# Designing a minibinder for bacterial peptide deformylase

Target, bacterial peptide deformylase: MIRPILKYGDSGLHAPAAPVKAVTEEIQTLIDDMIKTMYAAPGVGLAAPQVGVGLRVFVIDISVGETPTELIAMVNPSFETCNDDASITEEEGCLSLPGFSAVVERRKQVVVSGLDRNGRPQKIEGEGLLARAFQHEMDHLNGTLFVDRLRGIKRELIIRRIAKLRRNRKW

Starting binder: QEFRYDLSDGTAEASLRLLRRFKRFVKENGYDESAKRDFREILRFFLRNGQKRAETQLLSFFLN

All structures and binding outcomes here are computed predictions, not measurements.

## Helix 1, helix 3 and the connecting loop

Q: What does the swap Lys27→Arg do in the binder's helix 1?

A: Predicted affinity holds steady, so the parent sequence (the best design so far) stays. Lys27 forms a salt bridge with target Glu91 and a hydrogen bond to Ser101. Arginine instead bonds to the target's Gly99 backbone and rests against Gly99 and Phe100, apparently an even trade.

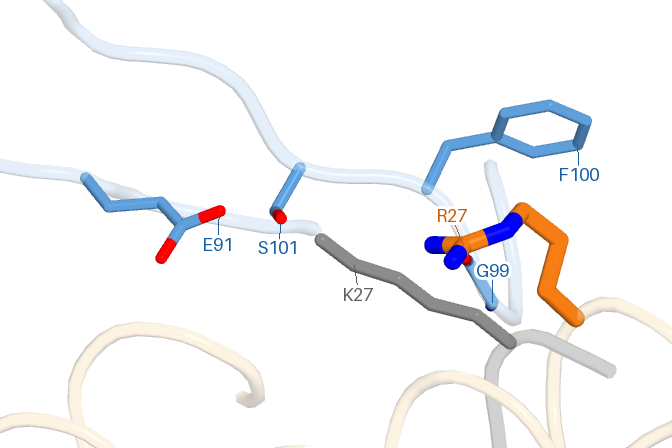
Lys27→Arg, with the old side chain gray, the new one orange, and target Glu91, Gly99, Phe100 and Ser101 blue. These views use one predicted model apiece and draw its polar contacts as dashes; a bond that most other predictions lack is treated as absent in the text.

Q: How does Ser60→Asp in helix 3 fare?

A: It is predicted to destabilize the complex severely and is dropped. Ser60 hydrogen-bonds to the target backbone at Glu91 and Gly93, whereas the variant cannot be placed reliably. Aspartate may be repelled by this glutamate-rich strand, and it lacks serine's hydroxyl donor.

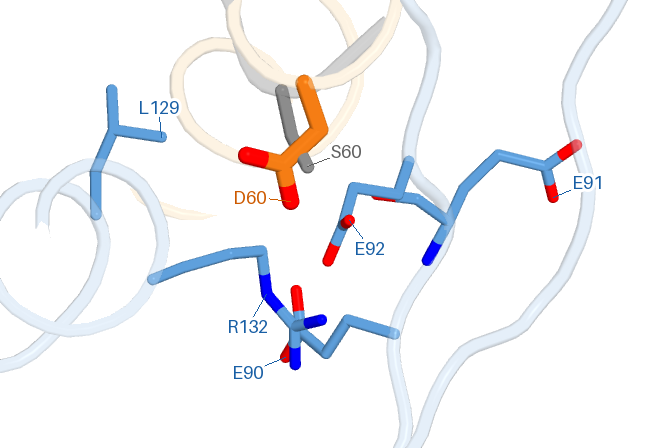
Ser60→Asp beside target Glu90, Glu91 and Glu92.

Q: What follows from Tyr31→Arg, in the loop after helix 1?

A: Predicted affinity falls sharply, and tyrosine stays. Its ring lies against target Pro42. Losing that contact may matter, but the variant's position is too uncertain to tell.

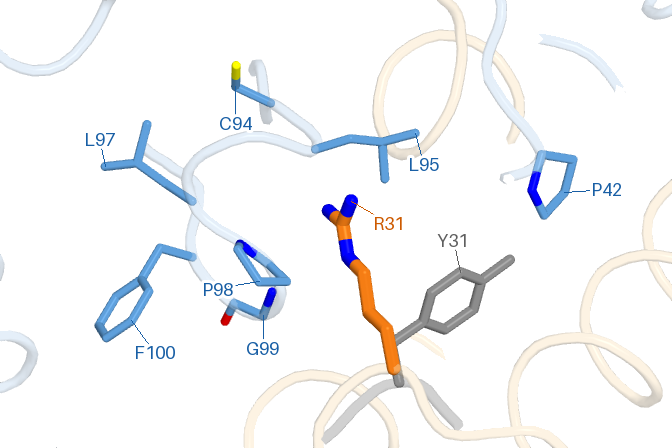
Tyr31→Arg overlaid on the parent's pose, near target Pro42 and Leu95.

Q: What about Lys27→Arg + Asp32→Asn + Asn49→His, in helix 1, the loop and helix 2?

A: The modelled interface improves, making this the parent sequence. Arg27 again exchanges target Glu91 and Ser101 for Gly99, while binder Tyr31 and Asn64 gain contacts with target Leu95. Positions 32 and 49 have no lasting target contact before or after. Since Arg27 alone is neutral, they may help indirectly.

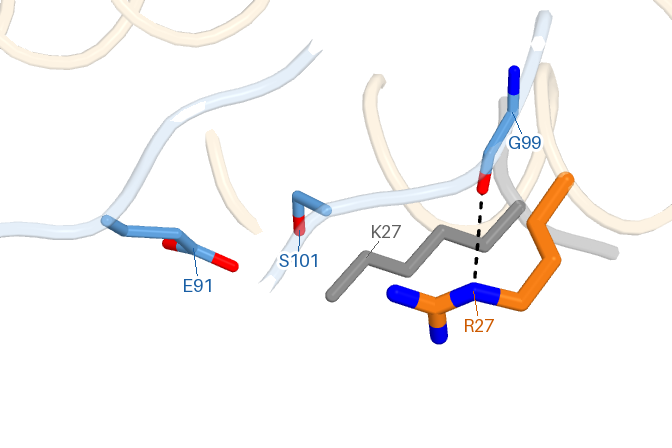
Lys27→Arg with target Glu91, Gly99 and Ser101.

## Helix 3 and the tail

Q: How does the binder respond to Phe61→Gln + Leu63→Tyr, in helix 3 and the tail?

A: It comes out far behind in the prediction, and neither swap is kept. In the parent, Phe61 leans on target Gly99 and Ser101, and Leu63 nestles among target Val44, Glu92, Arg132, Ala133 and His136. Tyrosine might crowd that pocket, but the variant has no dependable placement, and either swap could be responsible.

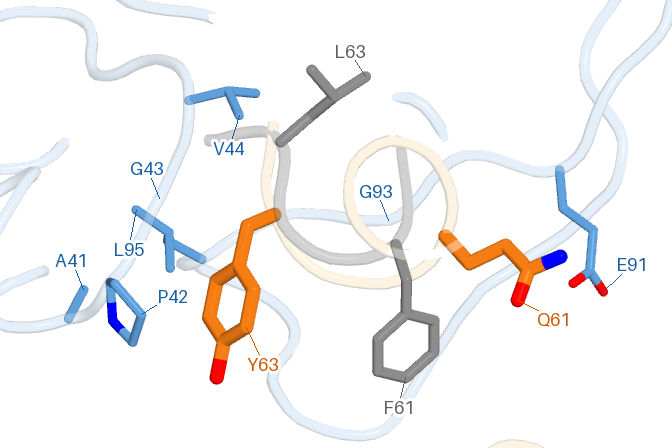
Phe61→Gln + Leu63→Tyr near target Val44, Glu91, Gly93 and Leu95.

Q: What does Phe61→Ala do alone?

A: This swap is expected to reduce affinity and is discarded. Alanine loses the ring's contacts with target Gly99 and Ser101 and only grazes Gly93 and Cys94, suggesting that it is too short.

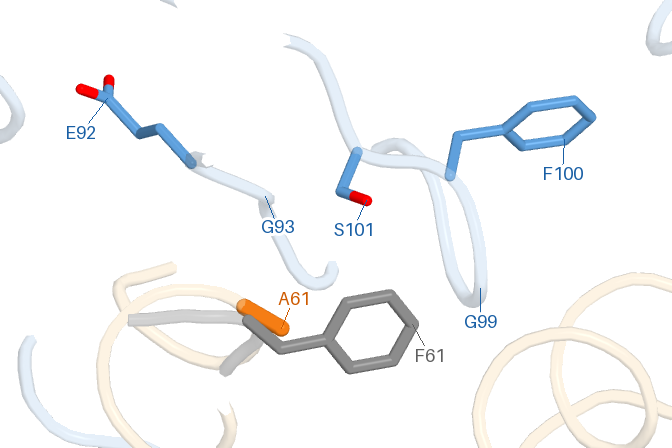
Phe61→Ala beside target Gly93, Gly99 and Ser101.

Q: What happens with Val26→Met + Leu59→Met + Leu63→Tyr, in helix 1, helix 3 and the tail?

A: The modelled interface deteriorates greatly, so the parent stands. Val26 only brushes target Gly99, but Leu59 sits against target Val44 and Leu129, and Leu63 occupies its pocket. No clear binding arrangement emerges for the variant. Tyr63 is again a suspect, though not tested alone.

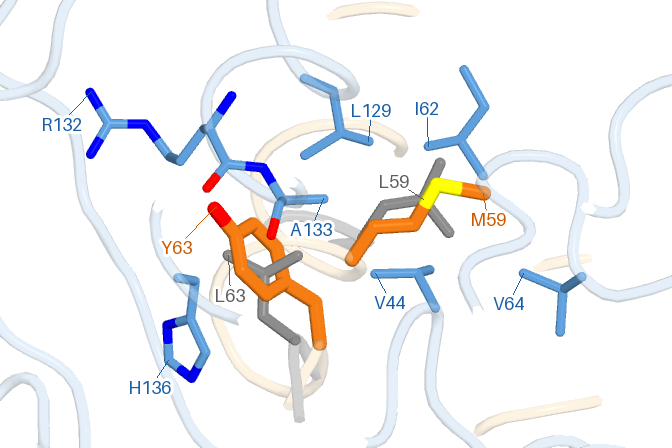
Leu59→Met + Leu63→Tyr among target Val44, Leu129 and His136.

## Helix 2 and its neighbours

Q: Where does Lys36→Gln + Arg40→Gln + Leu59→Pro, across helices 2 and 3, lead?

A: Predicted affinity falls, and the swaps are set aside. Gln36 only skims target Ala41 and Pro42, where lysine packs, although Gln40 keeps arginine's bond to the target's Tyr39 backbone and adds Ala40 and Pro42 contacts. Pro59 retains target Leu129 but loses Val44, and may strain its helix. These effects cannot be separated.

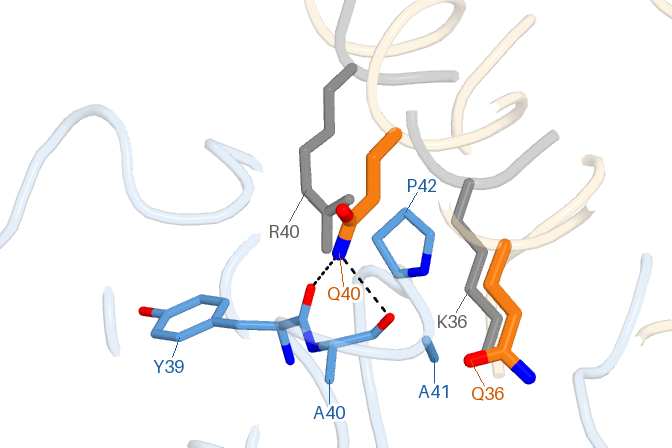
Lys36→Gln + Arg40→Gln along target Tyr39, Ala40, Ala41 and Pro42.

Q: What is the effect of Tyr31→Trp + Asp38→Ala + Arg53→Glu, in the loop and helices 2 and 3?

A: The prediction is essentially level, leaving the parent in place. The larger Trp31 keeps tyrosine's contact with target Leu95 and also reaches Pro42, while positions 38 and 53 remain off the interface. Binder Arg44 and Leu47 gain packing against target Glu66, so extra contacts need not mean a better design.

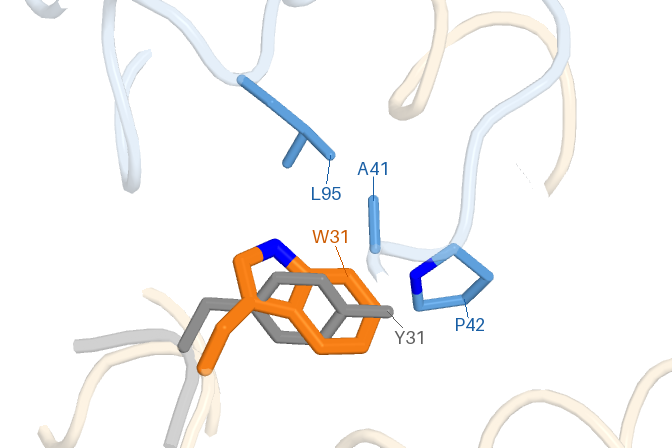
Tyr31→Trp with target Ala41, Pro42 and Leu95.

Q: How does Arg40→Ile + Arg44→Asn in helix 2 turn out?

A: The pair is predicted to destabilize the complex strongly and is rejected. Arg40 bonds to the target's Tyr39 backbone, and Arg44 pairs with the charge of target Glu66. The variant finds no reliable position, perhaps because shorter, uncharged side chains cannot replace those links.

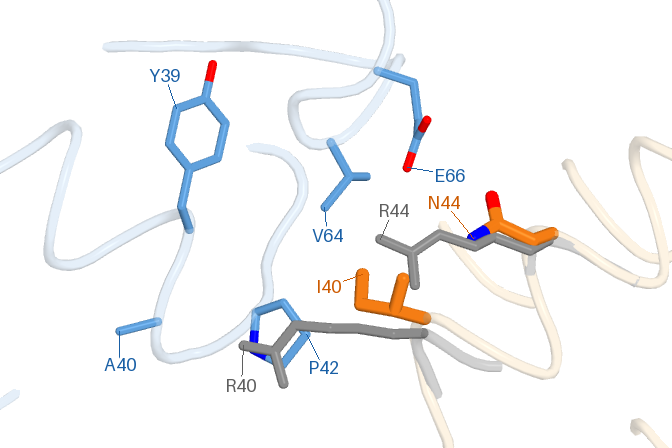
Arg40→Ile + Arg44→Asn overlaid on the parent's pose, with target Tyr39 and Glu66.

## The binder's C-terminal end

Q: What comes of Phe61→Gly in helix 3?

A: It comes out behind in the prediction, so phenylalanine remains. Like alanine, glycine gives up target Gly99 and Ser101 for faint contact with Gly93 and Cys94. Both results point to the value of the ring's packing.

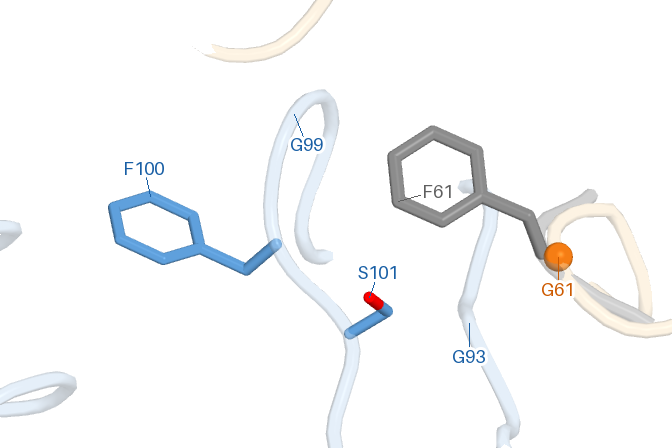
Phe61→Gly near target Gly93, Gly99 and Ser101.

Q: And Leu63→His in the tail?

A: The modelled interface deteriorates, and leucine is retained. Histidine occupies the same pocket and bonds to the target backbone at Cys94 and Ala133. However, binder Phe62 and Asn64 lose hydrogen bonds to target Val44 and Gln50, and binder Tyr31 leaves target Leu95. A polar ring may seat the tail less well.

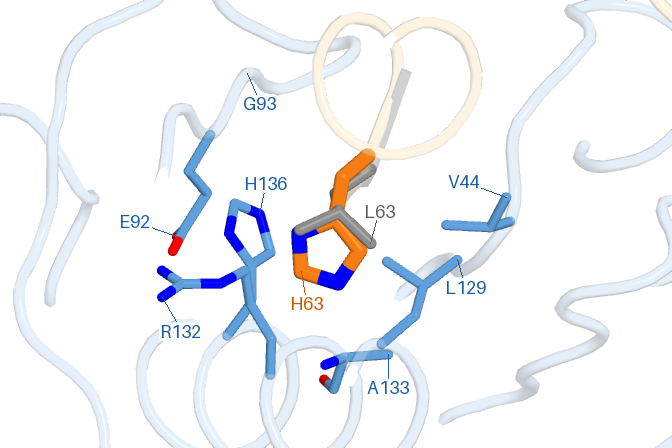
Leu63→His among target Val44, Glu92, Arg132, Ala133 and His136.

## The target's loop around Val64

Q: What does Leu19→Val + Leu43→Phe do in helices 1 and 2?

A: It is expected to enhance affinity and becomes the parent sequence. Leu43 touches target Val64, while the broader phenylalanine also covers Ser63. Binder Leu47 now meets target Glu66, although binder Asn64 loses its bond to target Leu95. Position 19 stays off the interface, making Phe43 the likelier but unproven contributor.

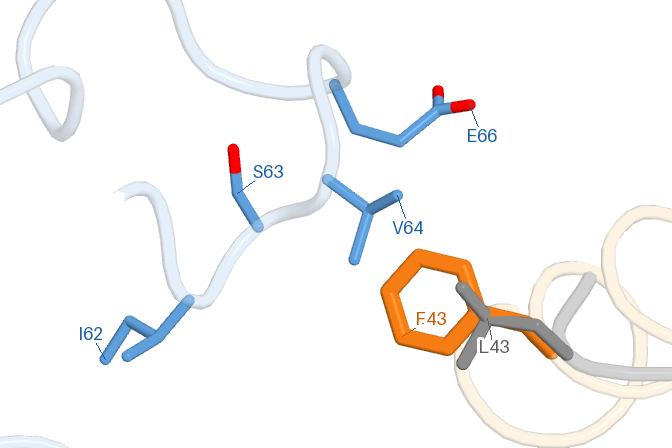
Leu43→Phe beside target Ser63, Val64 and Glu66.

Q: How does Leu47→Arg in helix 2 compare with this parent?

A: Predicted affinity rises, and the swap is carried forward. Arginine preserves leucine's packing against target Glu66 and adds a hydrogen bond to Thr67; its positive charge plausibly suits the nearby glutamate. In the tail, Leu63's backbone bond moves from target Leu95 to Gly45, and binder Asn64 regains its bond to Leu95.

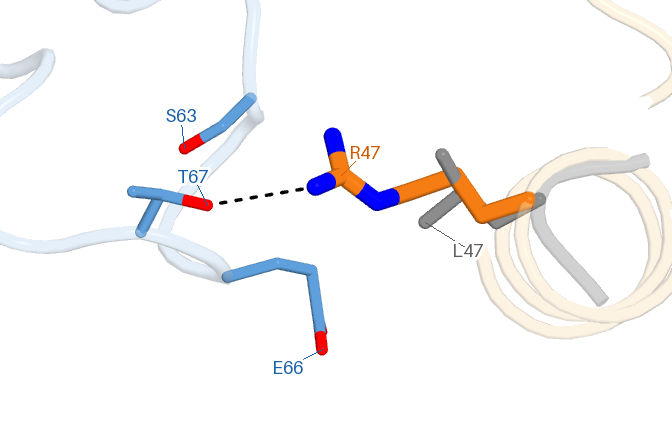
Leu47→Arg with target Ser63, Glu66 and Thr67.

## The target's Glu90 strand and Pro42 loop

Q: What results from Gln57→Arg in helix 3?

A: Predicted affinity hardly moves, and the parent is unchanged. Glutamine has no stable partner, whereas arginine forms a salt bridge with target Glu90. That gain may be offset as binder Arg40 leaves target Pro42 and binder Ser60 loses its bond to target Glu91.

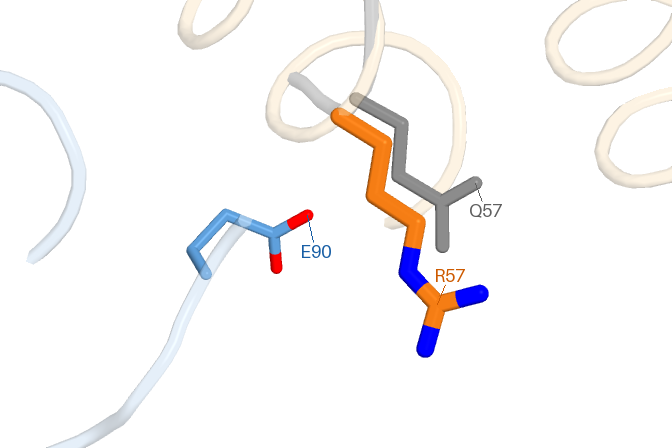
Gln57→Arg beside target Glu90.

Q: What does the loop swap Tyr31→Arg do in the current parent sequence?

A: In this round it is predicted to stabilize the complex and is kept. Tyrosine rests on target Pro42 and Leu95; arginine keeps Leu95 and hydrogen-bonds to the Pro42 backbone. Binder Lys36 and Phe61 gain bonds to target Ala40 and Gly93, though binder Arg40 and Asn64 give up contacts with target Pro42 and Gly45. Given this swap's earlier steep loss, the intervening changes seem to create a setting that accommodates it.

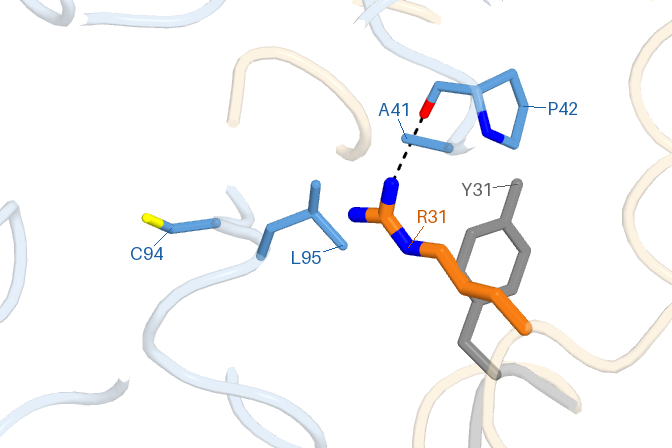
Tyr31→Arg with target Ala41, Pro42, Cys94 and Leu95.

## The whole interface

The best design comes out far ahead of the start in the prediction and carries Leu19→Val + Lys27→Arg + Tyr31→Arg + Asp32→Asn + Leu43→Phe + Leu47→Arg + Asn49→His.

Final binder: QEFRYDLSDGTAEASLRLVRRFKRFVRENGRNESAKRDFREIFRFFRRHGQKRAETQLLSFFLN

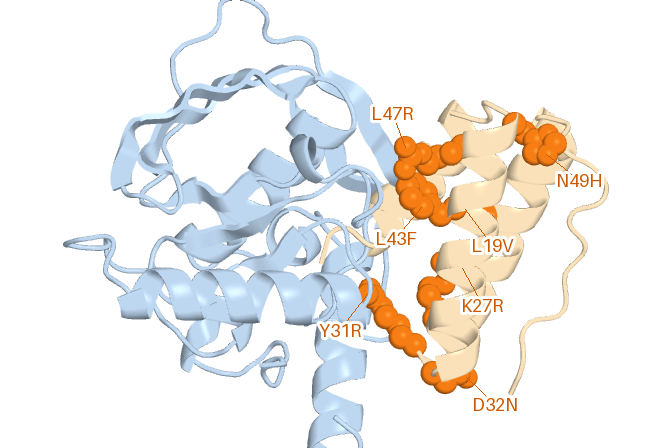
The final complex, with the target pale blue, the binder pale orange and side chains that differ from the start as orange spheres.

The predictions favor a binder whose C-terminal segment hydrogen-bonds to the target backbone at Val44, Gly45 and Gly93. That segment does best with aliphatic Leu59 and Leu63, a small hydroxyl at Ser60 and a bulky ring at Phe61.

Around it, they favor aromatic Phe39 and Phe43 against target Val64, and long, positive side chains near the target's glutamates. In the final model, binder Lys23 and Arg27 pair with target Glu91, and binder Arg44 with target Glu66. Arginine is also favored at 47, although its contacts do not persist in that model, and at 31, but only in the later sequence.

The predictions argue against aspartate at 60, tiny residues at 61, histidine and possibly tyrosine at 63, and removing Arg40 and Arg44 together.